# Nanobody design against a glutathione-specific gamma-glutamylcyclotransferase

The target is a glutathione-specific gamma-glutamylcyclotransferase from Rhodospirillales.

Target sequence: MTADAIGDASDFWVFGYGSLMWDPCFTVAESSWGIVRGYHRALCILSVRNRGTWEQPGLALGLERGGSCRGRIFRIPPDAVATARAALWAREMPNEAYVPRLLSVRLDDGRRLPALVFVARPGHPQHVSHLPPSAAAIMVAEGRGQYGTALDYLRNVVAHLDGFGIADGPLHRILSLAEAIAGDAATG

Starting nanobody, numbered sequentially along the chain: QVQLAESGGGLVQPGGSLRLSCSASGGIDWPLFQGWYRQAPGKQRELVASIINVTRDVTNYADSVKGRFTISRDNVEKRVYLEMNNLKPEDTAVYYCNARVLFRDYWGQGTQVTVSS

Predicted starting complex, target first:
């Protein structure tokens, strides 16, 4: 799907499962909470610029096939759709590690509607699926890029998910392991 | 103690091929990052090729060697290779094997590659 495939005149909804939930790059007319079925949140994208390098990769969030994902859905005012589309593509598409998809979201208020979601692109060099927690924790503990450490990134993700009441046991497990690795490196 | 050792360097004519090998002893069997660096006289050491050992191998190459060099690893023999094809005089350098695990860098002693007619 390209930016042009979203359409100009209809309701435009965006589903965020990571930083978009607390830092949307667009004007919001309405927000709610909802669930996407068929995809789950995971640290499945190698970060090789922002939170790591090719020599010391970090990790970033993506959606992978399987399970479900609770997140935040946003409606964009019609007059802001073009600007929002441009901002989202600039933020999410520079390496094409994500695929823009229209997925059905069930909102907490009972509505069911299509939303733009950026899912992990299968086969992309930066897409790594089914990482064992120990491997993910190493990359989180060691990754450092232009925006800081992968560890700080994951700390921030977990803190926001907790603040929203969104349970994500796998991310907590990876964070705990990564904190232990970083603590051992500092003392030893 | 992890020890890395390179082999396979030598003198070759332009257009020729070489295969570098790196072995590891005394350490972790599965380092997350393994790479080949090179350093020409009077120049900074540069990353040539890398492999990140996750659920699958993820490789990356310097622009100057893309399409000519291939990094690979053998998990049974615990070796990392650099297949170098269509070699050019500017590829002349000492090539170093590198592995990174848990904030630690390990380096080999280097192997000389000379491309000259």
């Amino acid at each position: 799907m390209t930016a042009d495939a979203i359409g100009d005149a209809s309701d435009f909804w965006v589903f965020g499962y990571g930083s978009l939930m607390w830092d949307p790059c667009f004007t919001v007319a309405e927000s709610s909470w909802g669930i996407v079925r068929g995809y789950h949140r995971a640290l499945c994208i190698l970060s090789v610029r922002n939170r790591g390098t090719w020599e010391q990769p970090g990790l970033a969030l993506g959606l992978e096939r399987g399970g479900s994902c609770r997140g935040r859905i946003f409606r964009i005012p019609p007059d802001a759709v073009a600007t929002a589309r441009a901002a989202l593509w600039a933020r999410e598409m520079p390496n094409e590690a994500y695929v823009p998809r229209l997925l059905s979201v069930r909102l907490d208020d009972g509505r069911r509607l299509p939303a733009l979601v950026f899912v992990a692109r299968p086969g992309h060099p930066q897409h790594v699926s089914h990482l064992p927690p120990s491997a993910a924790a190493i990359m989180v503990a060691e990754g450092r890029g232009q925006y800081g450490t992968a560890l700080d990134y994951l700390r921030n993700v977990v803190a926001h998910l907790d603040g929203f009441g969104i349970a994500d046991g796998p991310l907590h497990r990876i964070l705990s392991l990564a904190e232990a690795i970083a603590g051992d490196a500092a003392t030893g | 103690q992890v020890q890395l050792a390179e082999s396979g360097g030598g003198l070759v004519q332009p257009g020729g091929s070489l295969r570098l090998s790196c072995s590891a002893s005394g350490g972790i069997d599965w380092p997350l990052f393994q790479g080949w660096y090179r350093q020409a006289p009077g120049k900074q050491r540069e990353l040539v090729a890398s492999i990140i050992n996750v659920t699958r191998d993820v490789t990356n190459y310097a622009d100057s060697v893309k399409g000519r060099f291939t990094i690979s690893r053998d998990n049974v023999e615990k070796r990392v290779y650099l297949e170098m094809n269509n070699l050019k005089p500017e590829d002349t350098a000492v090539y170093y094997c590198n592995a990174r695990v848990l904030f630690r860098d390990y380096w080999g002693q280097g192997t000389q590659v000379t491309v000259s007619s």

All structures and binding effects here are computed rather than measured, so they may be mistaken.

## CDR3 and the target's helices

The first candidate is F103L. The binder's F103, in CDR3, rests against the target's helical residues A141, E142 and A185, and its backbone hydrogen-bonds to E142. The prediction is a regression from the starting design. The model cannot place this variant reliably, perhaps because leucine covers less of the helical surface than a flat aromatic ring does.

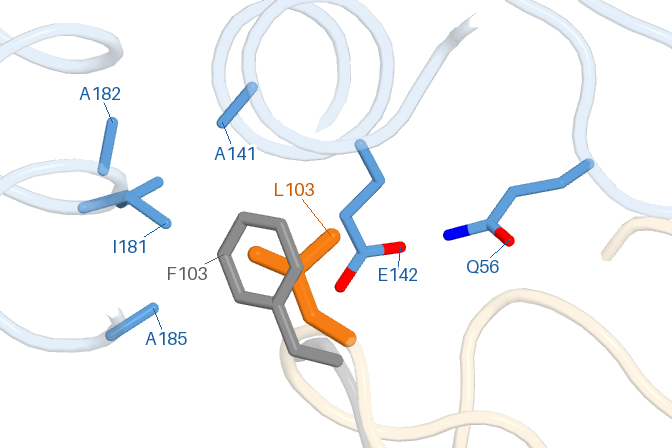
F103L near the target's A141, E142 and A185, with the old side chain in gray, the new one in orange and target residues in blue. The close-ups each come from a single predicted structure, whose polar contacts are dashed; the text follows the consensus of the predictions, so the two can differ.

## CDR2 and CDR1 along the target's loops

T55K replaces a CDR2 threonine that hydrogen-bonds to the backbone of the target's S129. Predicted affinity falls, and the binding position becomes uncertain. A long, flexible lysine is probably a poor substitute for a short side chain with a well-placed hydroxyl.

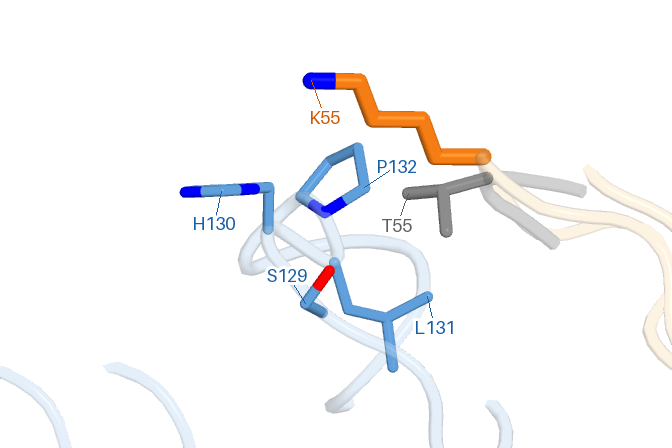
T55K beside the target's S129, H130 and L131.

T55V changes the same partner of the target's S129, keeping its shape but swapping the hydroxyl for a methyl group. The modelled association seems to deteriorate, again without a dependable arrangement. Since valine is so close to threonine in size, the hydroxyl is likely what matters.

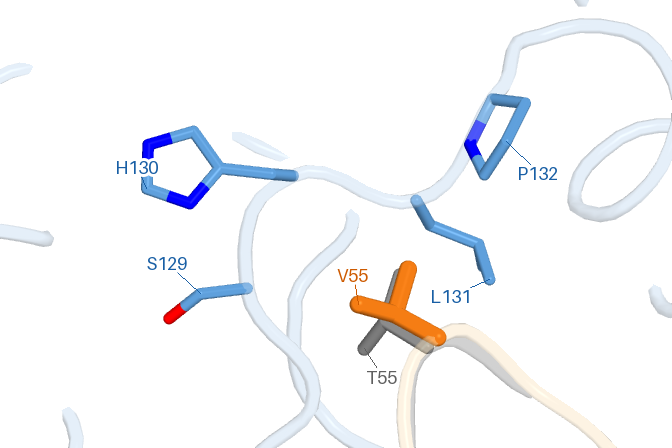
T55V beside the target's S129, H130 and L131.

In CDR1, F33K replaces a ring that lies against the target's E55. This is a computed step back from the best design so far, with no clear docking position. Lysine might seem a natural partner for glutamate, but the ring probably serves as a broad surface against the loop, which a charge does not provide.

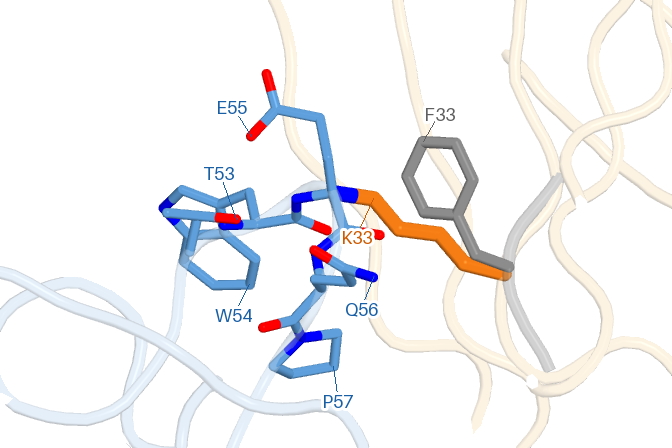
F33K, overlaid on the earlier pose, near the target's W54, E55 and Q56.

F33P puts proline in place of that ring beside the target's E55. Expected affinity drops, and the model again fails to settle on a complex. Proline offers little reach and restricts the backbone, and either could disturb the fit of CDR1.

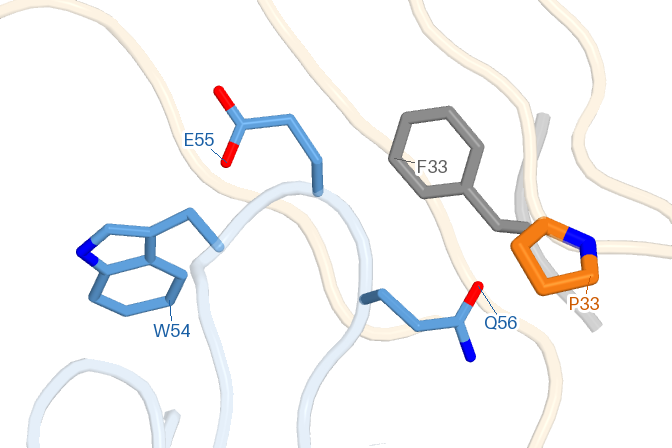
F33P near the target's W54, E55 and Q56.

S50R replaces a small CDR2 serine that only grazes the target's W54. The predicted association seems to weaken. No trustworthy pose emerges, so the cause is uncertain, but arginine may need more room than this spot has.

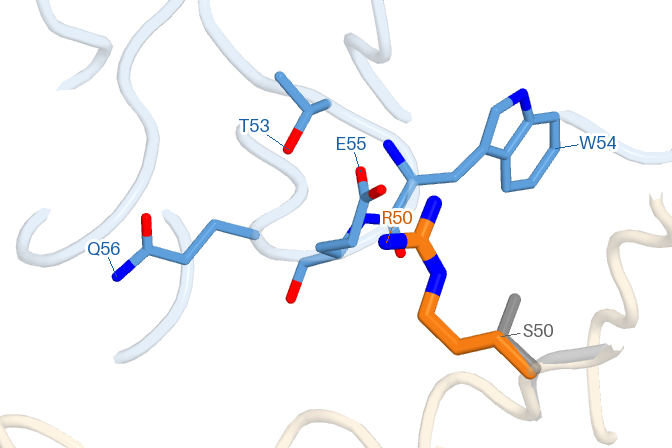
S50R, overlaid on the earlier pose, near the target's W54 and E55.

R56K exchanges one positive CDR2 residue for another, where the arginine hydrogen-bonds to the backbone of the target's H124 and H127. The prediction is an improvement, and R56K is carried forward. Lysine keeps those bonds, adds one to the backbone of the target's P125 and also nestles against that proline. Its compact amino group may fit among the loop's carbonyl oxygens better than arginine's wide, flat tip.

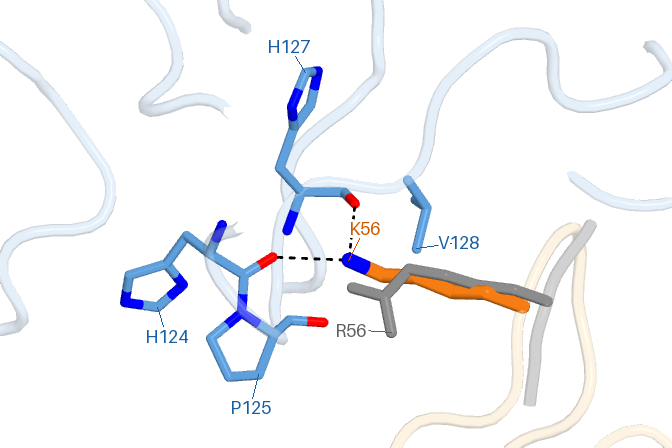
R56K beside the target's H124, P125 and H127.

Nearby, V58I enlarges a valine that touches the target's L46 and W54. Computed affinity falls below that of the best design so far. Isoleucine touches the same residues, but the binder's K56 no longer rests against the target's P125. The extra carbon may nudge CDR2 out of position without finding a new partner.

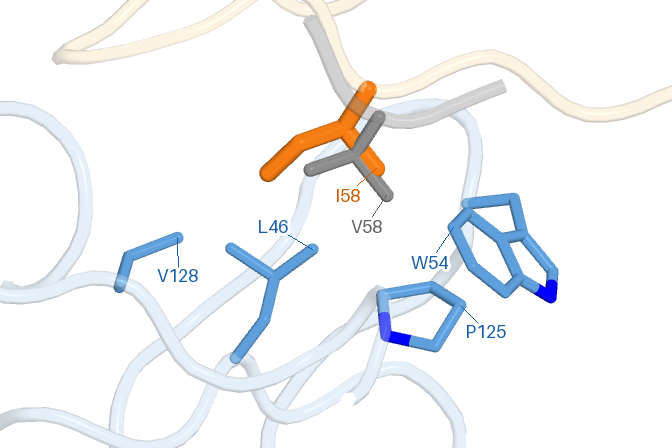
V58I among the target's L46, W54 and P125.

I52N puts a polar amide in CDR2 where isoleucine meets the target's W54 and P57. The modelled association seems to deteriorate sharply, and the binder has no reliable placement. Those target rings offer a largely nonpolar surface, where asparagine would probably give up its contact with water for little return.

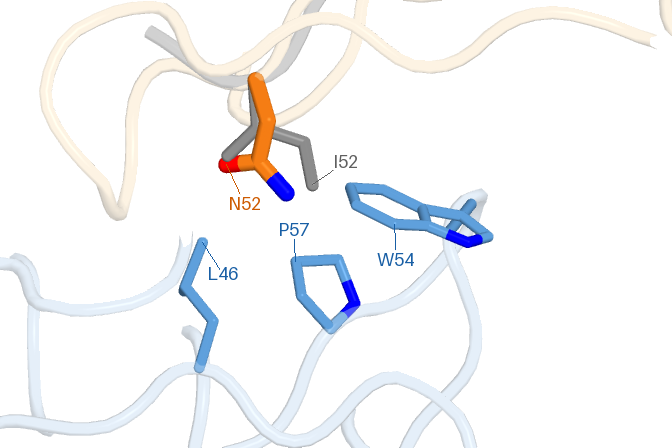
I52N, overlaid on the earlier pose, near the target's L46, W54 and P57.

## Along CDR3

F103V shrinks the binder's ring that, in the best design so far, spans the target's A141, E142, I181 and A185. The result is a large predicted regression. Valine keeps the backbone hydrogen bond and contact with E142 but loses the rest of the patch. It appears too short to reach across, and the backbone bond alone does not seem to compensate.

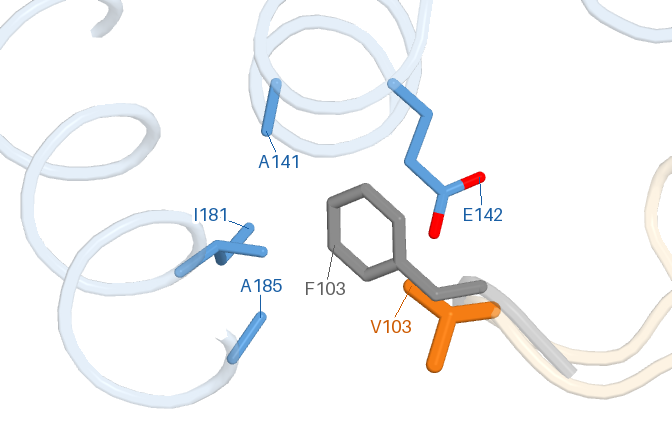
F103V facing the target's A141, E142, I181 and A185.

D105S replaces a CDR3 aspartate that has no lasting contact with the target. Predicted affinity rises, and D105S joins R56K in the best design so far. Serine makes no lasting contact either, so the contacts do not explain the gain. Removing a negative charge might help near the target's acidic E55 and E142, but that is conjecture.

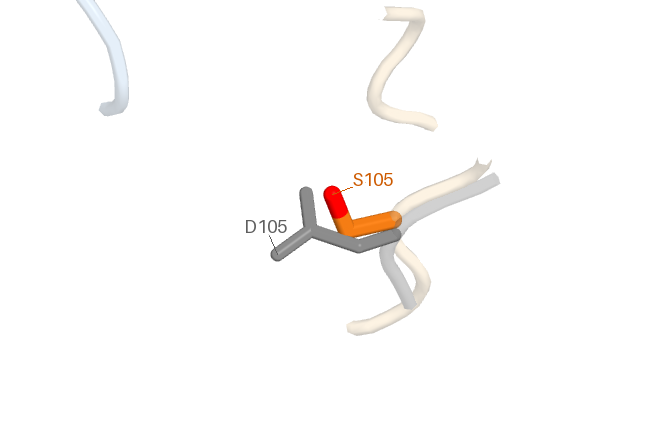
D105S, with no target residue close enough to draw.

R100K changes a CDR3 arginine that lies along the target's E55 and Q56. The computed association seems to hold at about the same level, and arginine stays. Lysine keeps the E55 contact and loses the one with Q56. Either long, positive side chain apparently serves beside the glutamate.

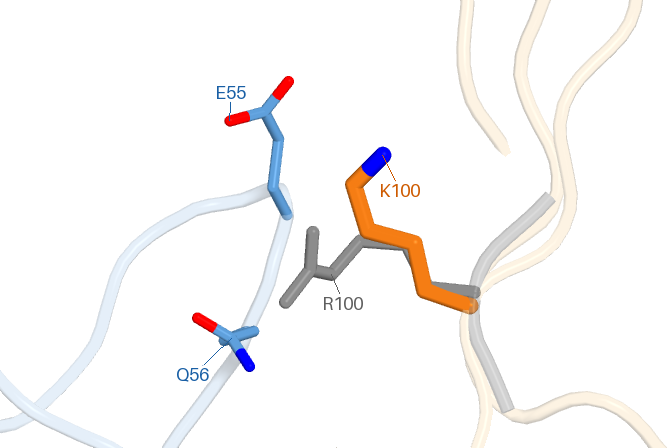
R100K beside the target's E55 and Q56.

## Around the target's W54 to P57

S50M puts a longer, nonpolar side chain where the binder's serine brushes the target's W54. The model predicts a major setback. Methionine makes only glancing contact with the target's W54, E55 and P57, while its neighbors rearrange. The binder's F33 leaves W54 and E55 for P57 and M139, its I52 loses W54, and its L32 gains I138. Together with S50R, this suggests that bulk here disrupts the fit, whether charged or not.

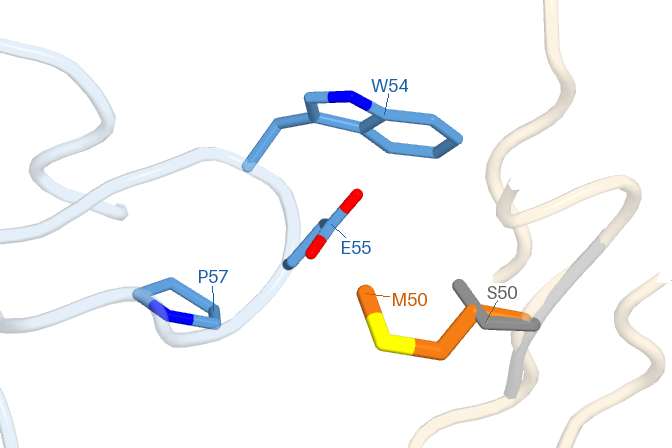
S50M near the target's W54, E55 and P57, with the old binder overlaid on the new pose.

F33L replaces the CDR1 ring, now touching the target's W54 and E55, with a smaller hydrophobic group. Expected affinity falls. Leucine keeps E55 but loses W54, and new contacts from the binder's L32 and L47, to the target's I138 and E55 respectively, do not make up for it. Like lysine and proline, leucine lacks the aromatic face that this position seems to favor.

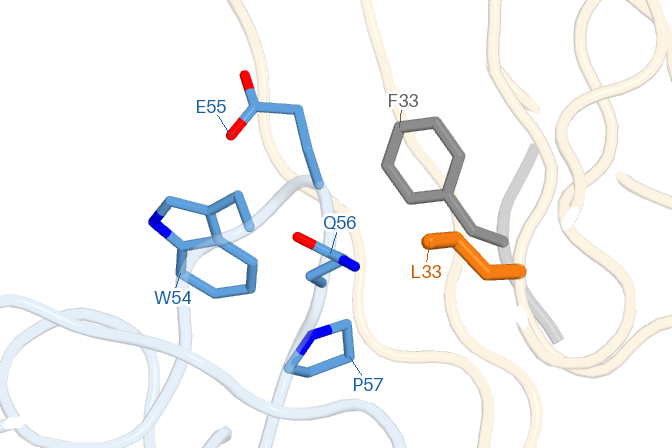
F33L near the target's W54, E55 and P57.

Next door, L32V shortens a leucine that bridges the target's P57 and M139. The predicted association seems to worsen. Valine retains only P57, which suggests that leucine's extra length is needed to reach from the target's loop to its helix.

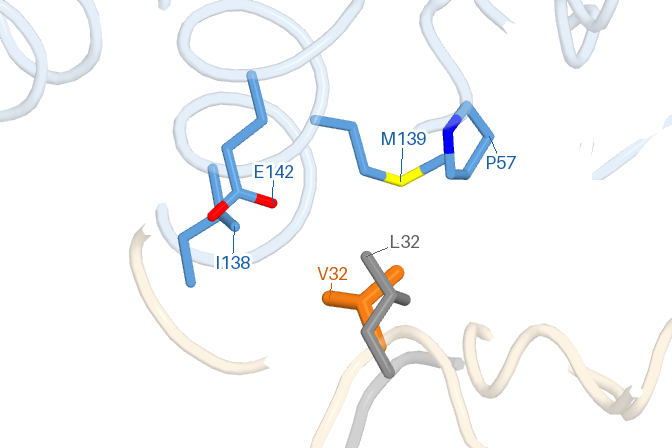
L32V between the target's P57 and M139.

## The helical face and the hydrophobic contacts

F103M offers a flexible side chain in place of the CDR3 ring that touches the target's E142 and A185. It is a computed regression from the best design so far. Methionine keeps both the contact and the backbone bond with E142, but loses A185. Elsewhere, the binder's framework residue N60 gains a hydrogen bond to the target's W54, and its R100 loses the target's Q56. The leucine, valine and methionine variants together point to a preference for a broad, rigid ring.

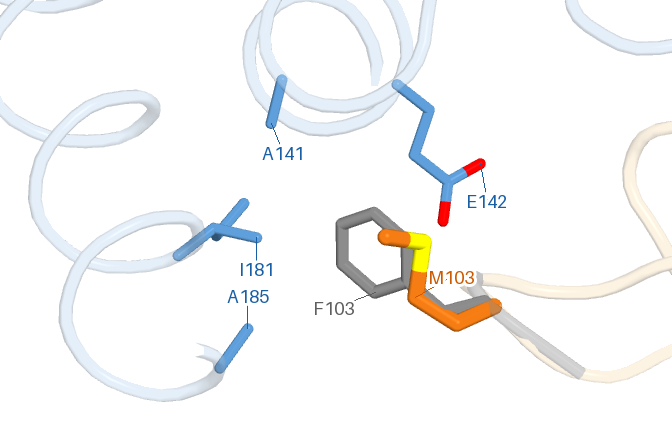
F103M facing the target's A141, E142 and A185.

P31F replaces a CDR1 proline that makes no persistent contact with the target. Modelled affinity rises, and P31F is kept alongside R56K and D105S. The phenylalanine has no persistent target contact either, although the binder's I52 now reaches the target's L46. The effect is probably indirect, perhaps because removing proline lets CDR1 and the neighboring CDR2 settle differently.

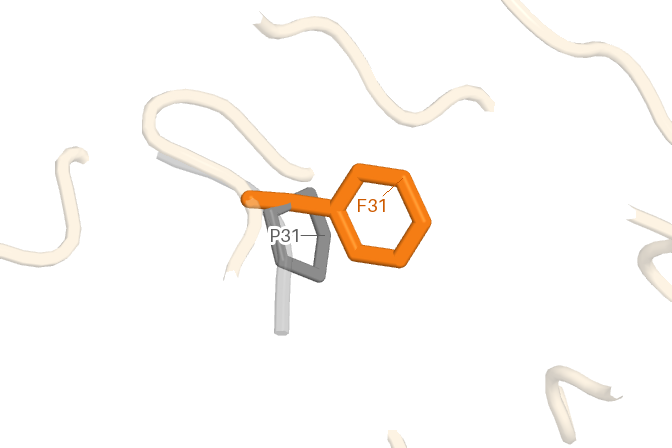
P31F, with no target residue close enough to draw.

V58D introduces a negative charge where the binder's valine sits against the target's L46 and W54. The predicted association seems to deteriorate severely, leaving no credible pose. Burying a carboxylate against these nonpolar residues is likely costly. With V58I, this suggests a site that is selective about both size and polarity.

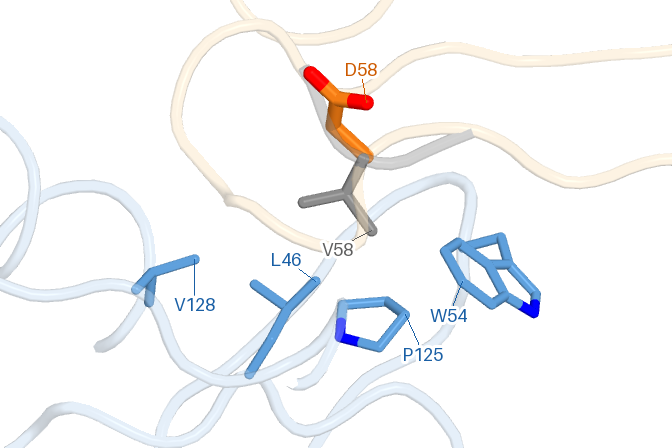
V58D, overlaid on the earlier pose, near the target's L46 and W54.

## The whole interface

The best design overall is P31F+R56K+D105S. It is predicted to bind far better than the starting nanobody, and its interface is modelled with confidence.

Final sequence: QVQLAESGGGLVQPGGSLRLSCSASGGIDWFLFQGWYRQAPGKQRELVASIINVTKDVTNYADSVKGRFTISRDNVEKRVYLEMNNLKPEDTAVYYCNARVLFRSYWGQGTQVTVSS

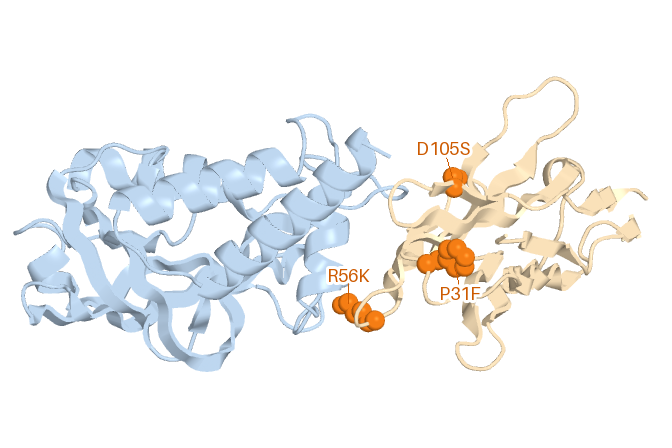
The final complex, with the target in pale blue, the binder in pale orange and the side chains at P31F, R56K and D105S as orange spheres.

## What this target wants from a binder

Around the target's L46, W54, E55 and P57, the predictions favor closely fitted hydrophobic side chains on the binder: phenylalanine at 33, isoleucine at 52 and valine at 58, with leucine at 32 reaching across to the target's M139. Binder position 50 does best left small, while 100 accepts arginine or lysine beside the target's E55.

Along the target's loop from H124 to S129, they favor hydrogen bonds to the backbone, supplied by the binder's T55 and K56. On the helices, they favor the binder's F103 across the target's A141, E142 and A185. The binder's W30, V54, N60 and L102 also contribute contacts, but no candidate tests them. Away from direct contact, phenylalanine at binder position 31 and serine at 105 are preferred, for reasons that remain unclear.

The changes the predictions argue against are removing the binder's rings at 33 and 103, shortening 32, enlarging 50 or 58, losing the hydroxyl at 55, and placing a polar or charged group at 52 or 58.